# A minibinder on a Uma2 family endonuclease

The surface this binder covered had three parts: one face of a helix, the edge of a neighbouring sheet, and a stretch of loop and strand near the end of the chain. It belonged to a Uma2 family endonuclease from Sphingomonas, and the sequence used may represent just one domain of that protein.

Here is the target: MASGSDYPLTLLSVEEFLAITFGDQKAELDRGEIRMMAGAKLRHNRVMLNIQVALSARLRGTGCTPYGSDQGIRTLDRTVRYPDVSVLCGHDGPEDDDIRLLEDPRVIFEILSAGTTRTDLRVKLPE

And here is the starting binder, 65 residues long: MRRLRRAILEILARMRNDASAELMRLMVEAFLAAAAATPPDDDEPIEVRIRIGDRRIELRPRYEQ

In silico complex, binder last:
Amino acid sequence: MASGSDYPLTLLSVEEFLAITFGDQKAELDRGEIRMMAGAKLRHNRVMLNIQVALSARLRGTGCTPYGSDQGIRTLDRTVRYPDVSVLCGHDGPEDDDIRLLEDPRVIFEILSAGTTRTDLRVKLPE
Amino acid sequence: MRRLRRAILEILARMRNDASAELMRLMVEAFLAAAAATPPDDDEPIEVRIRIGDRRIELRPRYEQ
Repeated sequence: MASGSDYPLTLLSVEEFLAITFGDQKAELDRGEIRMMAGAKLRHNRVMLNIQVALSARLRGTGCTPYGSDQGIRTLDRTVRYPDVSVLCGHDGPEDDDIRLLEDPRVIFEILSAGTTRTDLRVKLPE
Repeated sequence: MRRLRRAILEILARMRNDASAELMRLMVEAFLAAAAATPPDDDEPIEVRIRIGDRRIELRPRYEQ
């Protein structure tokens, strides 16, 4: 199959990705390629909310804030993620209210779906 | 609240160059509190991956009957 390699690349810039309207669906950008995402179940959403509540209480007044899954995070060239919960600092002023994509979150939480087996409390060192 | 806020600020100040064990501990405590606020379901245990910089852990809370 050579048709894909013989045509212009369909990889998207971040600006092109943000200009697309996906309706009620969510999508991420992975190095220029669109990844469609399924909606979360109520239990997944309940856990996300409870994490945000617990973080908000503990982070009040620190300049850091937990954000939900609608906050885009730009990580690599042509990559946009929407983590379940992200903690970012230094954006408490109204001057940042129109920002759609943030960078360098301090903490990311990702709720793992069913099918996982055991709690593994391990800290993975860099790399 | 002031004591907790101060502790968080001290942790954040200390991790300018990398994630610290204290920040990870605080994040784990927040997750455990959230898990306790969520009704248990043995068929769908709560599990989360927490990433701070290049460090990450996967947690599944224990439920107590």

Every structure and every change in binding described here was predicted by computation, and none was observed in an experiment.

At the start, the binder's second helix lay against the target's helix, with binder M27, A30 and A34 covering target N50, I51, A54 and L55. A binder loop then passed target K41 and R43. It led into the binder's first strand, whose backbone formed hydrogen bonds with that of target I108 and E110.

Each trial edited the best binder so far, which we will call the reference, and was compared with it.

## Around the second helix and the strands

Trial 1 made the edit L23→M, which was predicted to be harmless but no improvement. In the binder's second helix, leucine had rested against target V107. Methionine kept that contact and also reached target R106. The binder shifted, bringing its M27 onto target L59 while its V48 left target F109. Those changes may have cancelled out, and the starting design remained the reference.

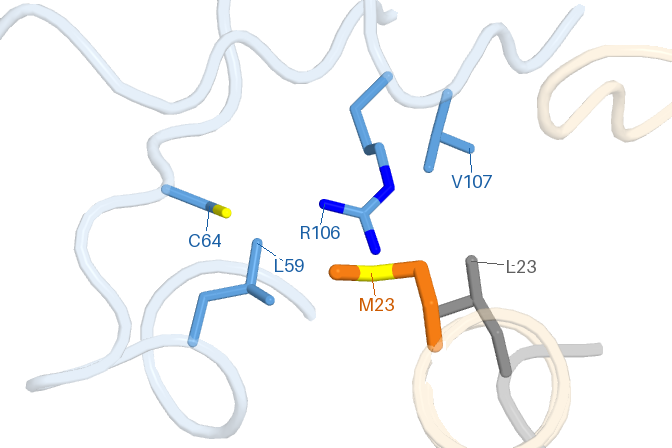
The L23→M edit beside target L59, R106 and V107, with the old side chain in gray, the new one in orange and target residues in blue. Only one of the repeated predictions is pictured each time, with dashes for its possible hydrogen bonds; the discussion ignores those that don't recur across predictions.

In trial 2, R55→M was expected to help. The arginine, on the binder's second strand, had no lasting contact with the target, whereas methionine just brushed target P126. A nonpolar side chain may suit a proline ring better than a charged one does, though so light a touch explains little. This design became the reference.

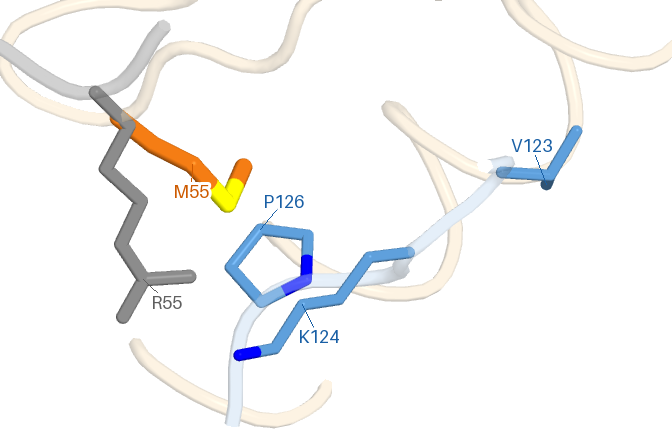
The R55→M edit with target V123, K124 and P126.

Trial 3 introduced A37→P, and it was predicted to be very harmful. Alanine, at the end of the binder's second helix, had only grazed target N50. With proline there, the binder could no longer be placed reliably on the target. Proline lacks the backbone hydrogen that a helix uses for bonding, so it may have distorted this turn. The edit was dropped.

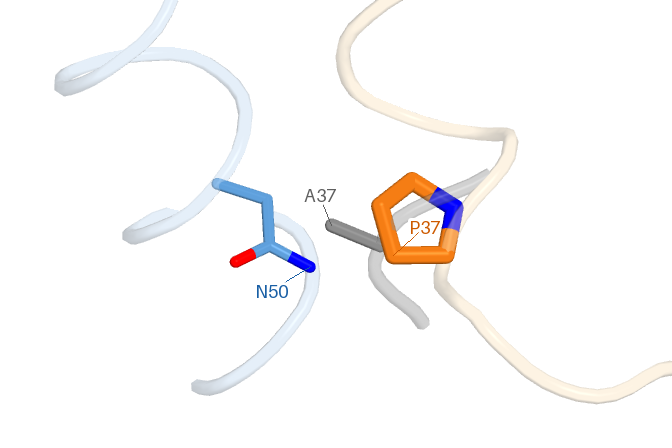
The A37→P edit beside target N50.

With I50→L, trial 4 was expected to hurt binding. Both side chains sat against target F109 from the binder's first strand. Elsewhere, binder E44 gained a salt bridge to target R43 and binder R60 met target R118, but binder L26 lost target R58. Isoleucine branches close to the backbone and generally suits strands better than leucine, which may be the difference. Isoleucine stayed.

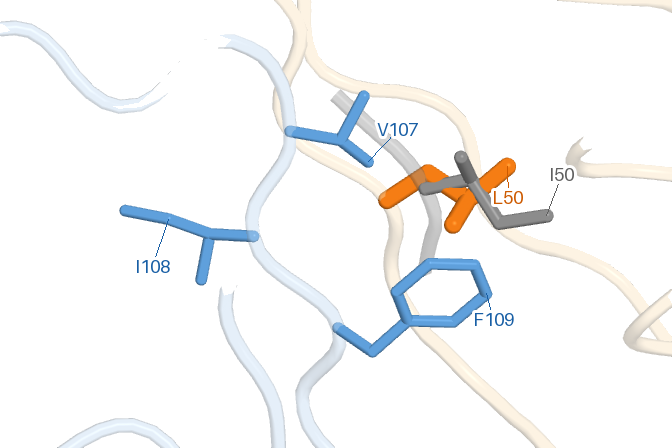
The I50→L edit with target V107, I108 and F109.

Trial 5 tested A33→F, an edit predicted to be harmful. From the second helix, alanine had lightly touched target A54 and R58. Phenylalanine settled against that A54, and binder I8, I11 and I57 gained contacts around target L121 and V123, but binder L26 again parted from target R58. Perhaps the ring was too bulky for the two helices to keep their fit. It was not retained.

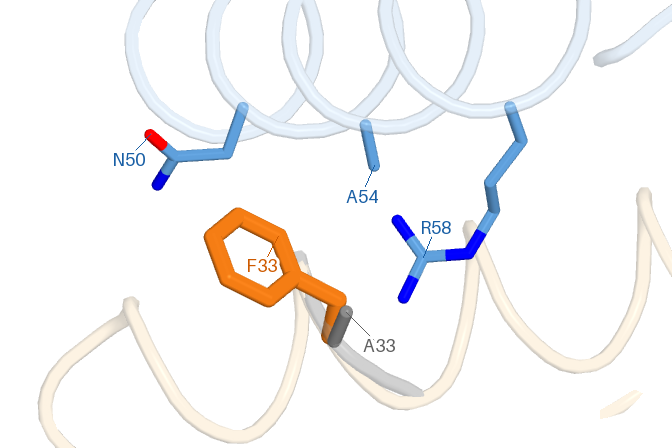
The A33→F edit facing target N50, A54 and R58.

Trial 6 combined F31→M with P40→D, and the pair was expected to hurt badly. Binder F31, in the second helix, had leaned on target I51, while binder P40, in the following loop, had skimmed target R43. The variant yielded no trustworthy arrangement of the complex. Losing either the aromatic ring or the stiffness of proline could have been responsible, and neither edit was kept.

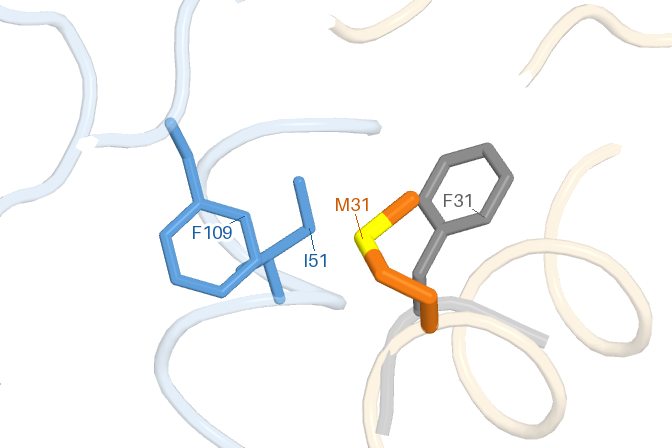
The F31→M edit near target I51 and F109.

In trial 7 the edit was R60→Q, predicted to be harmful. This arginine, in the loop after the binder's second strand, had no consistent partner in the reference. Glutamine made faint contact with target T117, T119 and D120. Binder I11 and I57 also closed on target V123, while binder L26 lost target R58. These contacts offer no clear explanation, and arginine remained.

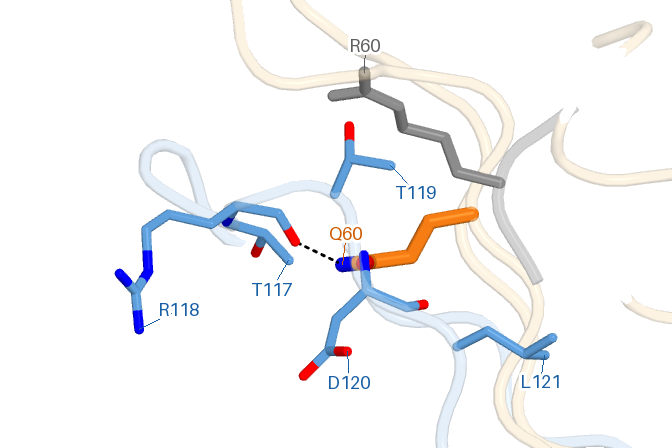
The R60→Q edit alongside the target stretch from T117 to L121.

## The second helix and the loop beyond it

Trial 8 brought M27→S and D41→S, which together were expected to hurt. Binder M27 had stretched across target L55, V107 and F109, a hydrophobic patch joining helix to sheet. Serine reached only F109. In the binder's loop, S41 lay more closely against target R43 than aspartate had. The binder also moved, losing contacts with target R58 and I108 and a salt bridge with target K41. The missing methionine was a plausible cause, but this trial could not separate the edits. The reference stood.

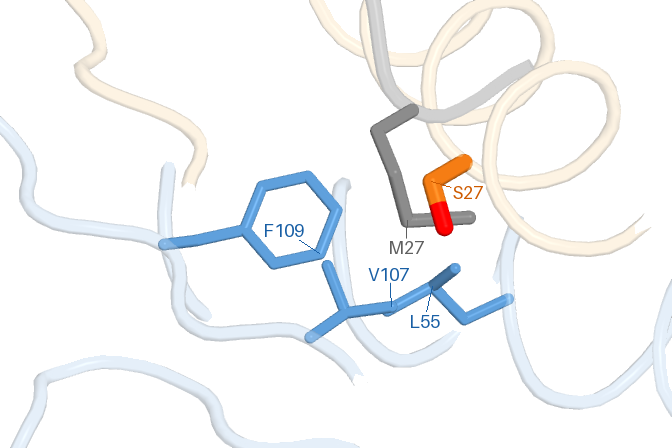
The M27→S edit with target L55, V107 and F109.

Trial 9 paired L12→E with A34→K and was predicted to be severely harmful. Binder L12, in the first helix, had no regular contact with the target, while binder A34 had nestled against target N50 and I51. The edited binder had no dependable position. Lysine may have been too large for that space, or glutamate may have unsettled the binder's own fold. Both were discarded.

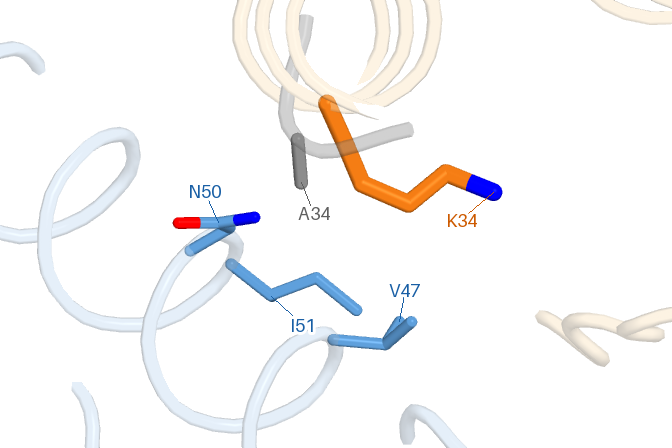
The A34→K edit opposite target V47, N50 and I51.

A34→E came alone in trial 10, and it was expected to hurt greatly. Alanine's fit against target N50 and I51 gave way to a complex too uncertain to interpret. Designs with either charge at this position had now fared poorly, which suggests that the site had little room for a long, charged side chain of either sign. Alanine was retained.

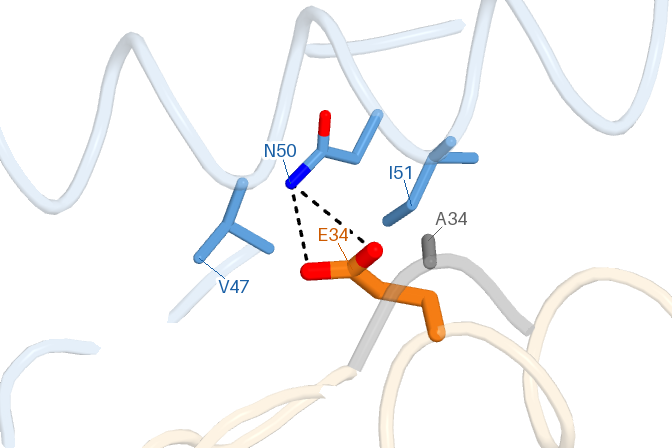
The A34→E edit opposite target V47, N50 and I51.

Trial 11 made two edits, A37→H and P39→K, predicted together to be very harmful. Binder A37 had been at the fringe of target N50, and the backbone of binder P39 had formed a hydrogen bond with target R43. No reliable placement emerged afterwards. The junction between helix and loop may need a particular shape, though either edit could have upset it. The reference was unchanged.

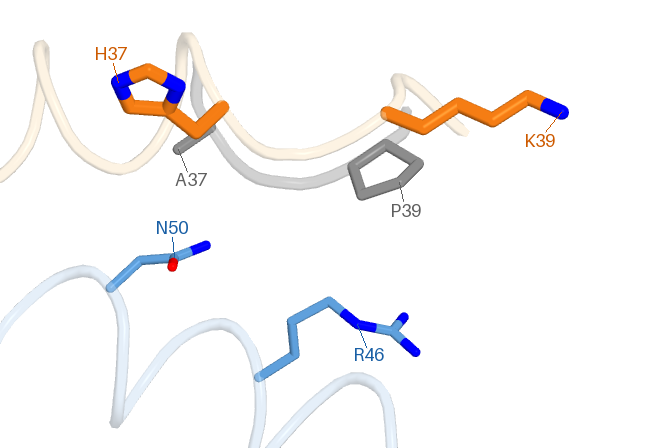
The P39→K and A37→H edits with target R46 and N50.

## Across both helices and the loop

In trial 12, M15→Y was predicted to be helpful. Methionine, in the binder's first helix, had made no sustained contact, but tyrosine lay against target L125. Around it, binder I8 met target L121, binder I11 met target V123, and binder M55 reached target L125, although binder R51 lost its packing against target I108. The broad ring probably helped seat the first helix on this run of hydrophobic residues. The new reference carried both Y15 and M55.

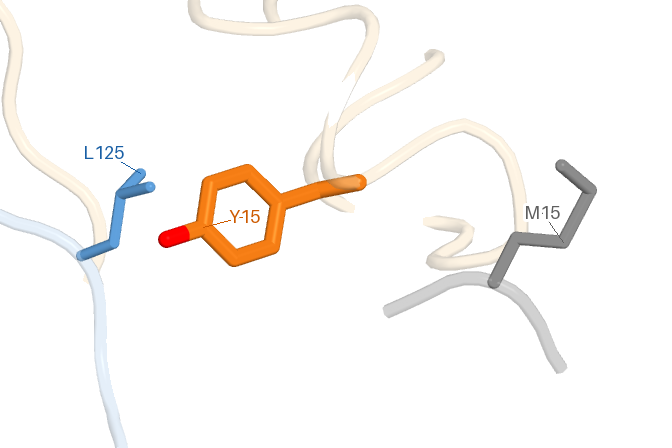
The M15→Y edit beside target L125.

Trial 13 tested P39→G, which was expected to hurt a great deal. Proline's backbone had bonded to target R43, and with glycine the binder's position became uncertain. Glycine offers the same backbone carbonyl, so the likelier loss was proline's restraint on the loop. That reading also fits the earlier design with lysine here. Proline stayed.

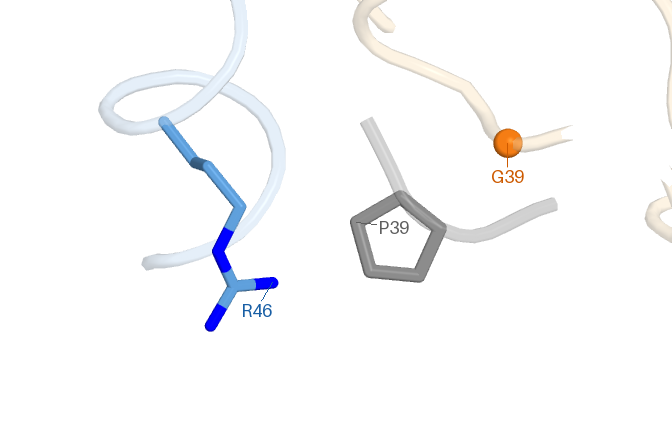
The P39→G edit near target R46.

Trial 14 made M27→S on its own, and this was predicted to be highly harmful. Serine again kept target F109 while giving up target L55 and V107. Binder V48 gained target I111, but binder L26 and F31 came away from target R58 and I51, and binder R60 lost a backbone hydrogen bond with target D120. Here the damage belonged to one edit, presumably because a short polar side chain could not fill the hydrophobic patch. Methionine was kept.

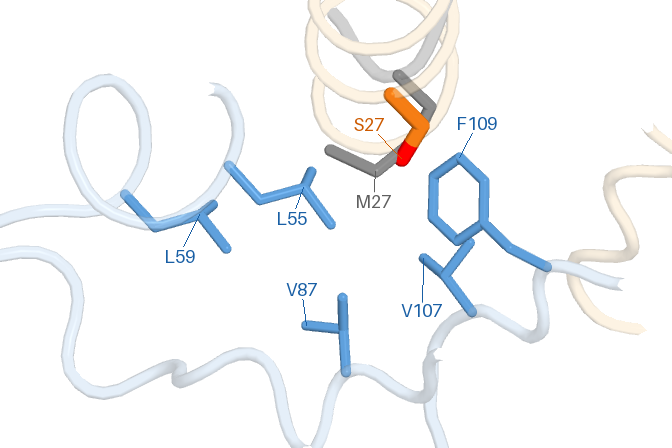
The M27→S edit among target L55, L59, V87, V107 and F109.

A19→P and D41→S, the edits of trial 15, were expected to help. Neither alanine nor proline at binder position 19 held a contact with the target, and serine at binder position 41 merely grazed target R43, as aspartate had. The gains lay elsewhere, with binder R51 against target I108 and binder D54 against target P126. Proline is often comfortable at the beginning of a helix and may have steadied the second one, but the local contacts did not explain the result. Both edits entered the reference.

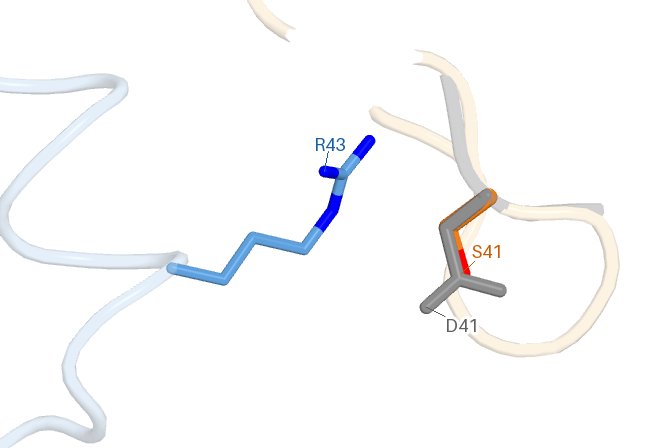
The D41→S edit beside target R43.

Trial 16 joined A7→R with E44→R, a combination predicted to be helpful. In the first helix, binder R7 rested on target L121, which alanine had scarcely reached, and binder L4 joined it there. In the loop, binder R44 kept the backbone hydrogen bond to target R43 but no longer packed against it. It also traded a salt bridge with target K41 for two positive charges close together. Better packing may have outweighed that apparent cost, although neither edit was tested alone. Both were carried forward.

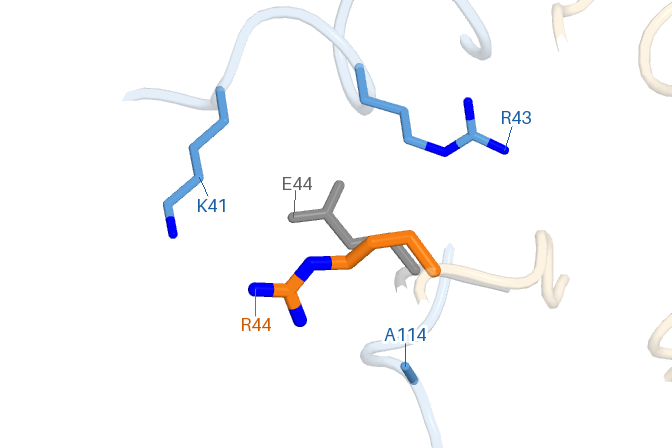
The E44→R edit with target K41, R43 and A114.

## Along the end of the target chain

In trial 17, E47→P with M55→R was expected to hurt severely. Just before the binder's first strand, proline preserved the packing and backbone hydrogen bond with target L112, but lost glutamate's bond to the backbone of target T117. Binder R55 only skimmed target L125 and P126, where methionine had sat snugly. New contacts formed with target R43 and L112, while others with target R106, T117 and D120 disappeared. The result agreed with the earlier preference for M55, though proline may have contributed. Neither edit was adopted.

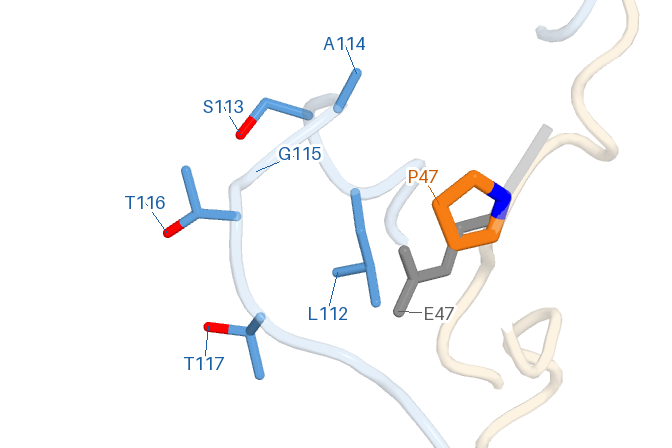
The E47→P edit along the target loop from L112 to T117.

Trial 18 introduced Y15→I and A37→S, and the pair was predicted to be very harmful. Binder Y15 had covered target L125, and binder A37 had lightly met target N50. The variant could not be positioned with any certainty. Losing the ring may have mattered, but every design that replaced A37 had fared this way, so the cause remained open. The reference was left as it was.

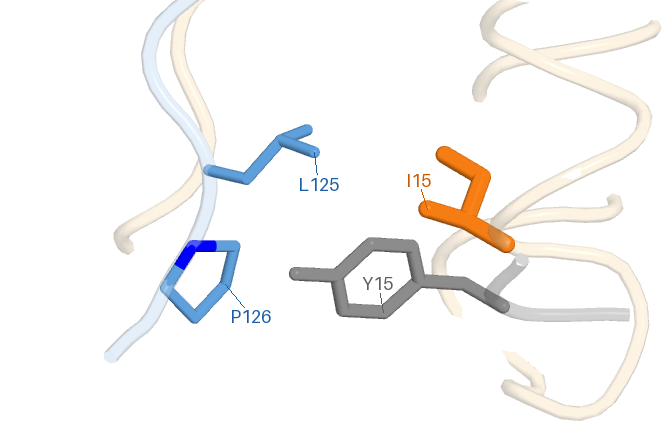
The Y15→I edit near target L125 and P126.

## The interface as a whole

The best design overall came from trial 16. It carried A7→R, M15→Y, A19→P, D41→S, E44→R and R55→M, which together were expected to help binding greatly compared with the start, and its interface was predicted with confidence.

Here is its sequence: MRRLRRRILEILARYRNDPSAELMRLMVEAFLAAAAATPPSDDRPIEVRIRIGDMRIELRPRYEQ

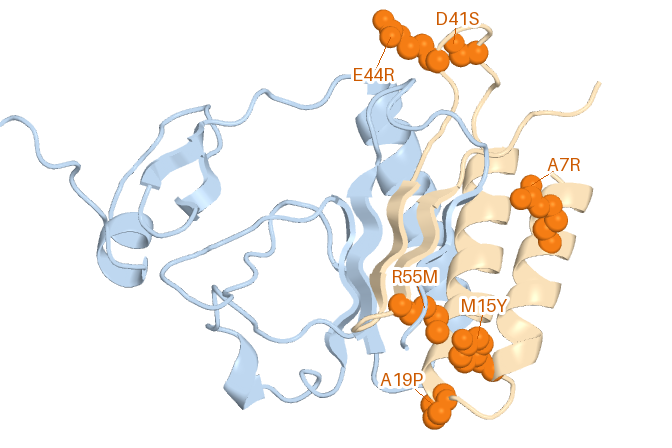
The whole final complex, with the target in pale blue, the binder in pale orange and side chains that differ from the start as orange spheres.

So what did this target want from a binder? Against its helix and the adjoining sheet, the predictions favored a long hydrophobic side chain at binder position 27 and small ones at 33 and 34. Along the sheet's edge, they favored a paired strand with isoleucine at binder position 50, against target F109. Between helix and strand, they favored keeping binder P39 and, less certainly, A37.

On target L121, V123, L125 and P126, the predictions favored nonpolar cover, most clearly from an aromatic ring at binder position 15 and methionine at 55. Binder L4, R7, I8, I11 and I57 completed that cover, while the backbones of binder R56 and E58 paired with target K124 and R122.

The changes to avoid, according to the predictions, were a short polar residue at binder position 27, bulk at 33, a long charged side chain at 34, proline at 37, glycine at 39, leucine at 50 and glutamine at 60.